The target was HxsC, a bacterial radical SAM maturase of the His-Xaa-Ser system, possibly represented here by a single domain.

Target sequence: MGAKGSFYETLQGLHNLALLGQPVGLRTILHALTIKRLTQYAAFVYQNLPFVFQVAFMGMETRGLASKNLAQLWVDPYDYQEQLAHAVLFLARRLVPVSIYNHQLCLLPRELWPYARKSITDWKQSYPPACETCTQREACGGVFGTGEKHSAFLHPIP

The starting design was a 63-residue minibinder: MLSKEQIKKFVESMKESYEDDELFNKYYGDYGFEEIIDPYTGEKHYRFFSLFPDIFFFVYVRP

Co-folded model of the target and the binder:
């Protein structure tokens, strides 16, 4: 955990950017450290940072910098569906713009599908063999990149 | 509206407040102030990251 002063200074900085007319958005990656407090995070954003133009929850990418800590951070999306739904719907019901990025539709409760968006630059998308017969393939972002770790619970939506 | 250099200086000031943060350095030590094209919207953003108690997030600022 960082020093208390650094958290407060970050919070002040975000407010100051907003006061100066710089729209601010927030995006967090869904992994072992962040999923523990998603609803608390959502509530904090609403209470203290309601001016943000977006809150996005992003599935963990398993390439690049994230790959060196994969064993410590990876959580199968199957295992955090309820926590994610609570956080997303908390914000959506309070009219805070919310999105879900880099996430497979088959691993989201159906009520979250309206918030899911796939990358517009996702020629790098791949669809494991389990996705071959999925009816939602075109709307789904699949697995980003090659050789990535992905959920053991990926399945075609009928 | 602030210039890119003003936003960058602002972000650097915030980063100084957590430069000795163990979680920051372990998981996000290579991240800094960046100009990016957002792969989900196509918009140009200035991006940096920050620490919220036990939650890491990126801050996106529209120019």
């Amino acid at each position: 955990m960082g020093a208390k002063g650094s958290f407060y200074e970050t919070l002040q900085g975000l407010h100051n950017l907003a006061l100066l007319g710089q729209p601010v958005g927030l995006r967090t990656i869904l992994h072992a450290l962040t999923i523990k407090r998603l609803t608390q995070y959502a509530a904090f954003v609403y209470q203290n940072l309601p001016f943000v133009f977006q809150v996005a929850f992003m599935g963990m990418e398993t390439r690049g910098l994230a790959s060196k800590n994969l064993a410590q951070l990876w959580v199968d999306p199957y295992d955090y569906q309820e926590q994610l739904a609570h956080a997303v719907l908390f914000l959506a019901r309070r009219l805070v713009p919310v999105s879900i990025y880099n996430h497979q539709l088959c691993l989201l409760p159906r009520e979250l599908w309206p918030y899911a968006r796939k990358s517009i630059t996702d020629w790098k998308q791949s669809y494991p063999p389990a996705c071959e017969t999925c009816t939602q393939r075109e709307a789904c972002g699949g697995v980003f990149g090659t050789g990535e770790k992905h959920s053991a619970f990926l399945h075609p939506i009928p | 509206m602030l210039s890119k250099e003003q936003i960058k200086k602002f972000v650097e000031s915030m980063k100084e407040s957590y430069e000795d943060d163990e979680l920051f350095n372990k998981y996000y030590g290579d991240y800094g102030f960046e100009e990016i094209i957002d792969p989900y919207t196509g918009e140009k953003h200035y991006r940096f990251f920050s620490l919220f108690p036990d939650i890491f997030f990126f801050v996106y600022v529209r120019p």

The site spanned a target helix bearing E9, T10 and L17, an exposed strand from V24 to I29, a nonpolar patch at Y41 and F44, and a loop around S119. All structures and changes in binding described here were computed, not measured. Every edit was made to the binder, starting from the best design so far.

Trial 1 changed Y to N at position 27 and Y to S at position 40, and predicted binding was reduced. Binder Y27 had rested against target L33, N69 and L73 and hydrogen-bonded to Q72, while binder Y40 lay against target M58, Y101, K118 and S119. The variant could not be placed reliably, perhaps because small polar side chains cannot cover those surfaces.

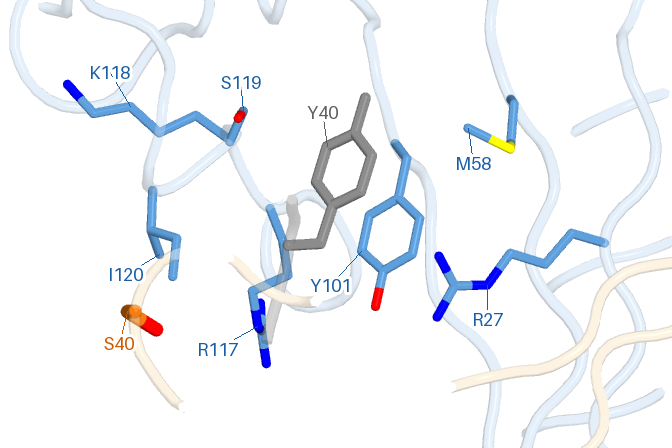
Y to S at position 40, overlaid on the earlier pose near target M58, Y101 and K118, with the old side chain gray, the new one orange and target residues blue. Only one of the repeated predictions is pictured each time, with dashes for its possible hydrogen bonds; a bond that most other predictions lack is treated as absent in the text.

In trial 2, S to Q at position 17 and Y to L at position 40 reduced predicted binding. Binder S17 had hydrogen-bonded to target E9, but no dependable pose emerged to show what glutamine did. Both replacements of Y40 accompanied losses, suggesting that its ring mattered, although neither was tested alone.

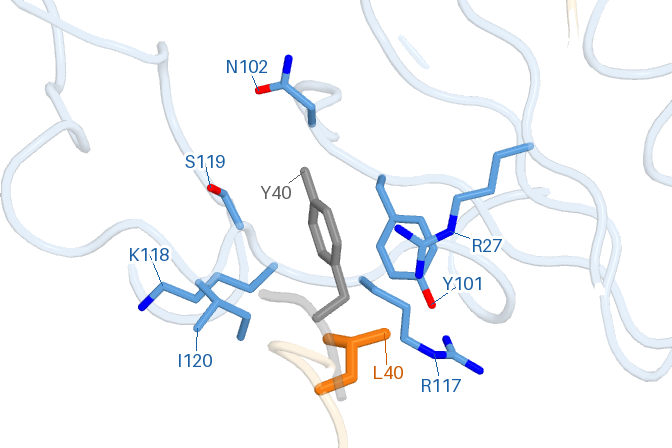
Y to L at position 40, near target Y101, K118 and S119.

Trial 3 paired F to M at position 10 with K to Y at position 26, leaving predicted binding essentially unchanged. Binder M10 kept contact with target N16 and L17 and traded G13 for L20. Position 26 only grazed the target with either side chain. The edits were not kept.

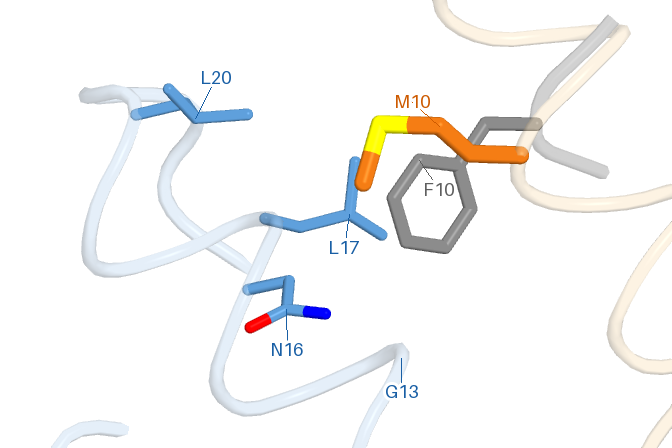
F to M at position 10, near target G13, N16, L17 and L20.

With L to F at position 51 and P to S at position 63, trial 4 also left predicted binding about the same. Binder F51 reached target M1, while position 63 lost a marginal contact with target Q22. Elsewhere, binder Y18 met target T10, but binder S17 lost its hydrogen bond. These changes may have offset each other, and neither edit was retained.

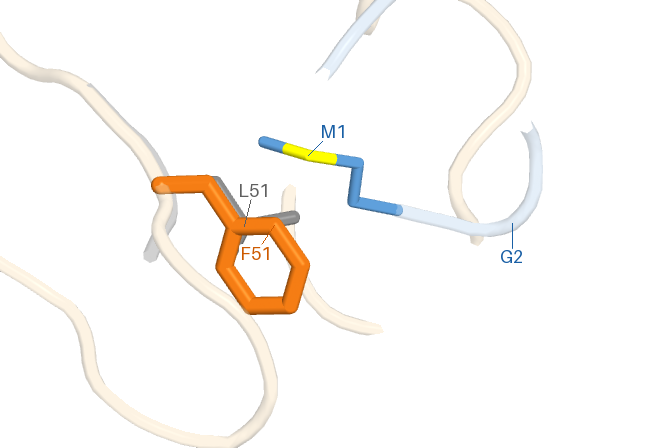
L to F at position 51, near target M1 and G2.

Trial 5 made M to Y at position 1 and K to Y at position 26. Predicted binding was reduced, and the pose was uncertain. Both original residues had only brushed the target, so their contacts do not explain the loss. Y26 had been tolerated in trial 3, which tentatively points to position 1.

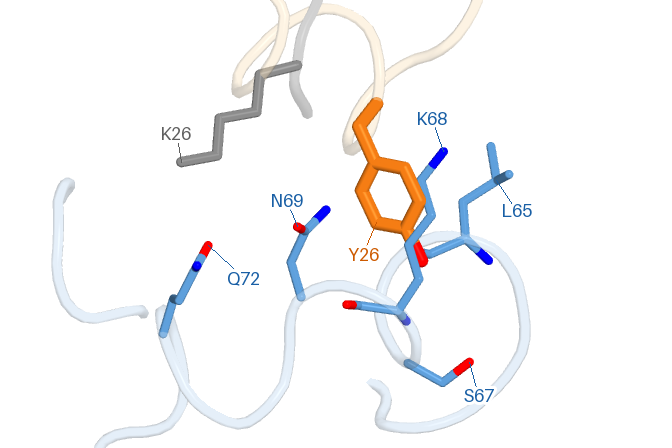
K to Y at position 26, overlaid on the earlier pose near target K68, N69 and Q72.

Trial 6, G to F at position 42 and F to Q at position 57, reduced predicted binding and yielded no reliable complex. Binder G42 had sat just within reach of target I120, and binder F57 had lain against target L26 and T28. Added bulk at the glycine or a polar group in a largely nonpolar contact could have been responsible.

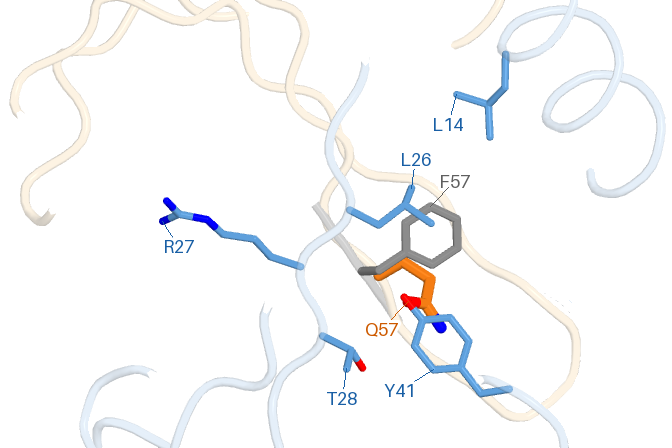
F to Q at position 57, near target L26, T28 and Y41.

In trial 7, F to I at position 10 and Y to L at position 60 improved predicted binding, and both were carried forward. Binder I10 still contacted target G13 and L17, and binder I7 joined it at L17. Binder L60 preserved the backbone hydrogen bond with target G25 and the contact with R27. Smaller aliphatic side chains may have allowed a closer fit, although binder S17 lost its hydrogen bond to target E9.

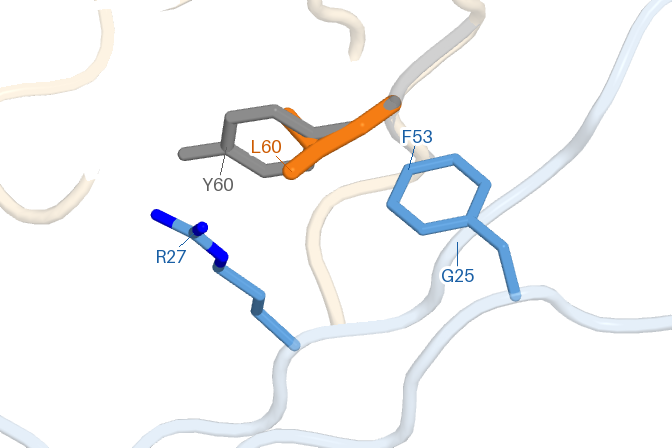
Y to L at position 60, near target G25, R27 and F53.

Trial 8 combined S to T at position 13 with S to D at position 17. Predicted binding improved, and both edits were kept. Position 13 remained peripheral, but binder D17 formed hydrogen bonds to the backbone of target E9 and T10 and to the T10 side chain. Aspartate suits the exposed amide groups at the start of a helix, a plausible source of the gain. Binder E16, however, now lay close to the like-charged target E9.

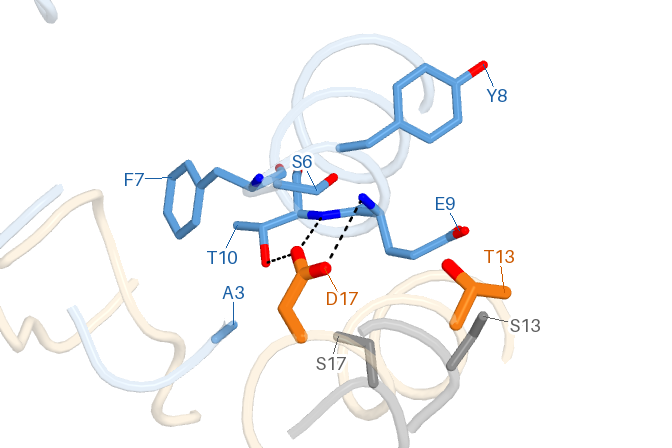
S to D at position 17 and S to T at position 13, near target F7, E9 and T10.

After F to Y at position 52 and F to M at position 56 in trial 9, predicted binding was reduced. Binder F52 had nestled among target F7, Y41 and F44, whereas Y52 made no lasting contact. Binder M56 lost the backbone hydrogen bond to target T28 and the contact with L33. The added hydroxyl may have been a poor match for the aromatic patch, though either edit could have disturbed the fit.

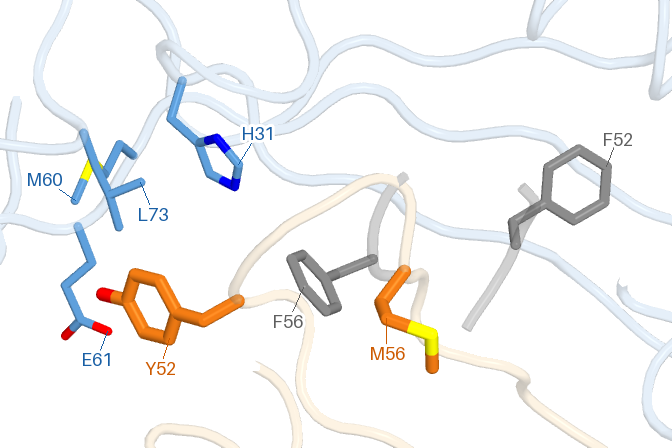
F to Y at position 52 and F to M at position 56, with the old binder overlaid on the new pose near target H31, M60, E61 and L73.

Trial 10 introduced P to E at position 39 and F to I at position 56, which improved predicted binding and gave a new best design so far. Binder E39 retained the backbone hydrogen bonds to target S119 and I120 and added a salt bridge with K124. Binder I56 gave up target L33 but held its backbone bond to T28. The new charge pair may have helped, as may isoleucine's preference for strands.

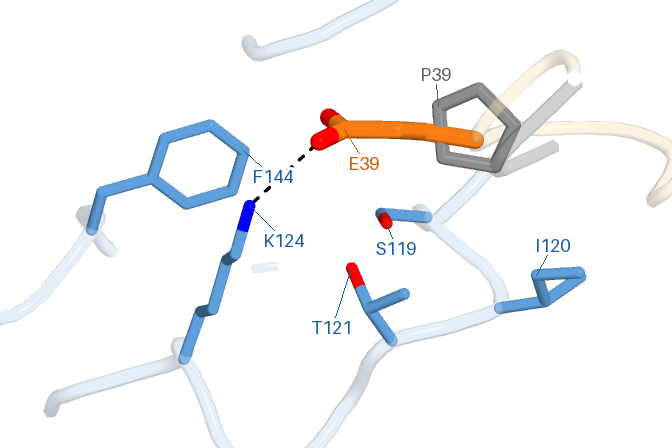
P to E at position 39, near target S119, I120 and K124.

In trial 11, M to D at position 14 and R to H at position 62 greatly reduced predicted binding, with no trustworthy pose. Binder M14 had covered target E9, T10, G13 and L14, where aspartate would probably bury a charge beside another acid. Binder R62 had shared a backbone hydrogen bond with target P23 and lain against F53, which the shorter histidine might not reach.

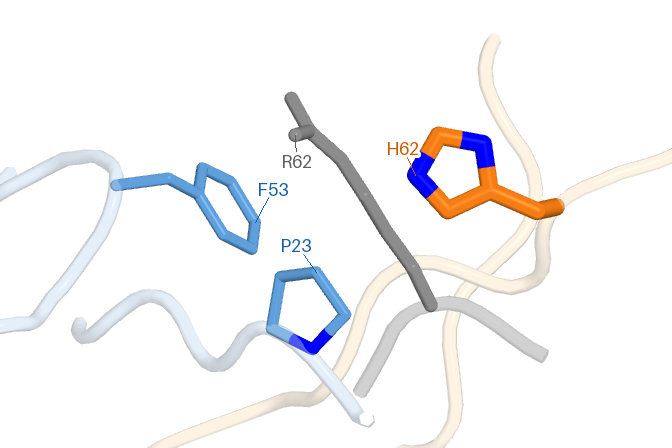
R to H at position 62, overlaid on the earlier pose near target P23 and F53.

Trial 12 changed D to F at position 17 and L to T at position 60. Predicted binding was sharply reduced, and the binder's placement was uncertain. Phenylalanine cannot reproduce the side-chain hydrogen bonds of binder D17 to target E9 and T10, and threonine offers less nonpolar surface to target R27. Either could have contributed.

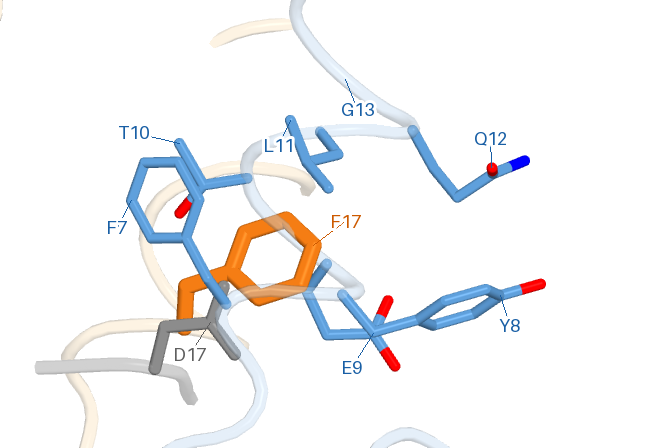
D to F at position 17, overlaid on the earlier pose near target F7, E9 and T10.

Trial 13, L to G at position 23 and F to Y at position 58, brought a large reduction in predicted binding and no credible pose. Glycine removed a side chain that had touched target L33 and may have loosened the binder's second helix. Binder F58 had rested on target R27, I29 and M58, a mostly nonpolar setting that may disfavor a hydroxyl.

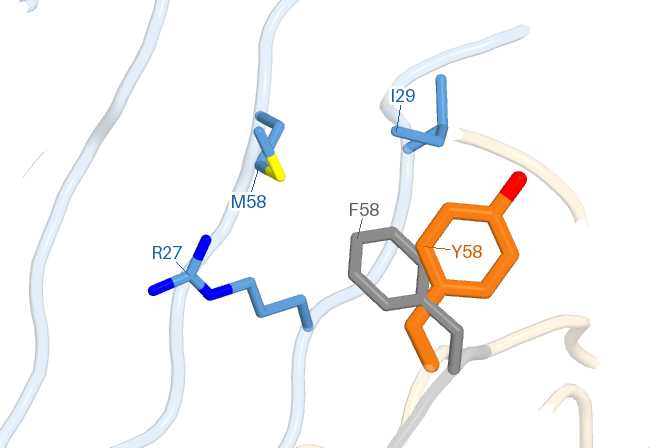
F to Y at position 58, near target R27, I29 and M58.

With E to H at position 16 and F to I at position 57, trial 14 improved predicted binding, and both edits were adopted. Binder H16 lay against target E9 and hydrogen-bonded to it through its own backbone, replacing an acid that had probably been repelled. Position 57 switched its contact from target L26 to Y41. The two contributions could not be separated.

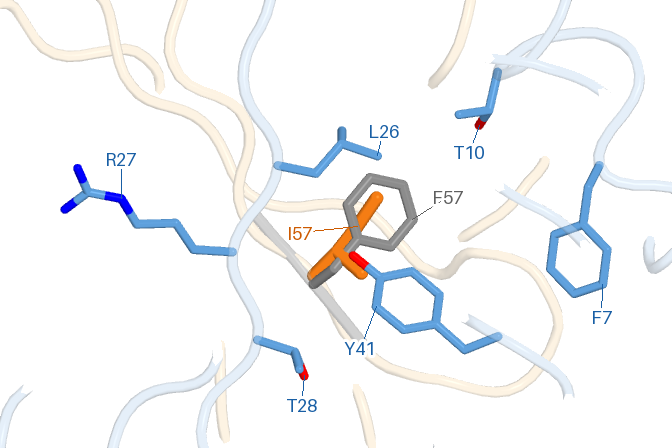
F to I at position 57, near target L26, T28 and Y41.

Trial 15 made F to W at position 52 and I to F at position 57, and predicted binding was greatly reduced. Binder W52 touched target F7 and F44 but not Y41, and position 57 returned from Y41 to L26. Binder D17 also lost its bond to the target T10 backbone. The larger rings may have crowded the patch and shifted the binder's first helix.

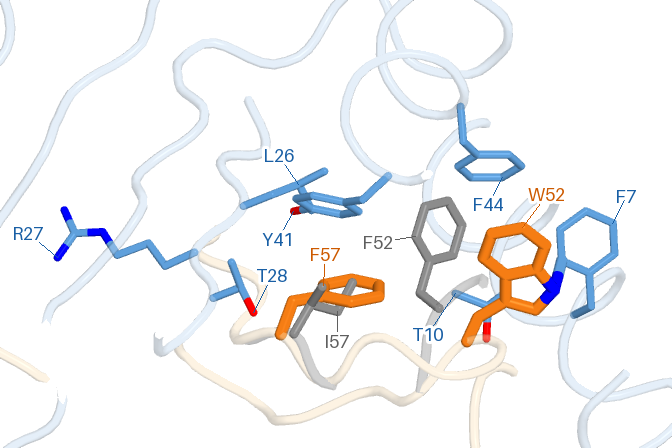
F to W at position 52 and I to F at position 57, near target F7, L26, Y41 and F44.

In trial 16, G to R at position 42 and F to Y at position 58 markedly reduced predicted binding. Binder R42 pressed against target I120, while binder E39 lost its backbone bond to target S119, suggesting a displaced loop. Binder Y58 kept the contacts of phenylalanine, so these reveal no direct penalty, although it also featured in the large loss of trial 13.

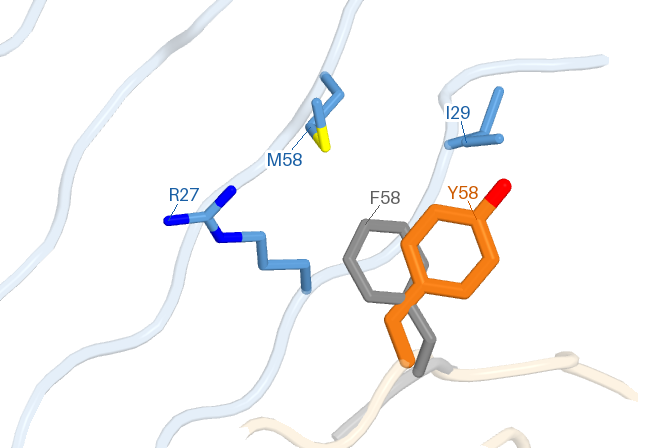
F to Y at position 58, near target R27, I29 and M58.

The best design overall came from trial 14. It carried I10, T13, H16, D17, E39, I56, I57 and L60, had a confidently modelled interface, and showed greatly improved predicted binding over the start.

Final sequence: MLSKEQIKKIVETMKHDYEDDELFNKYYGDYGFEEIIDEYTGEKHYRFFSLFPDIIIFVLVRP

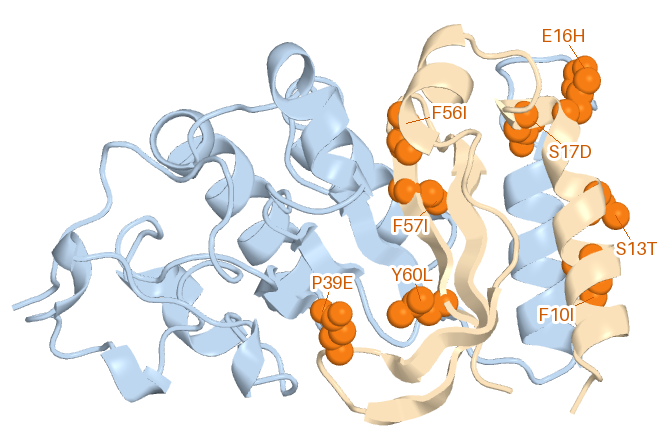
The final complex, with the target pale blue, the binder pale orange and side chains that differ from the start as orange spheres.

Because edits came in pairs, preferences at single positions remain inferences. The predictions favor a binder strand that pairs its backbone with target P23, G25 and R27, carrying I56, I57, F58, L60 and R62. Against the target's first helix, they favor nonpolar binder I10 and M14, a short hydrogen-bond acceptor at 17, and histidine over an acid at 16. Binder F52 suits the target's Y41 and F44 patch, and tyrosines at binder positions 27 and 40 cover broad target surfaces. An acid at binder position 39 complements target K124, alongside the unedited salt bridges from binder D38 and D54 to target R27 and R37. The predictions argue against a charge at binder position 14, bulk at 17 or 42, glycine at 23, smaller residues at 27 or 40, polar residues at 57 or 60, and larger or hydroxylated rings at 52 or 58.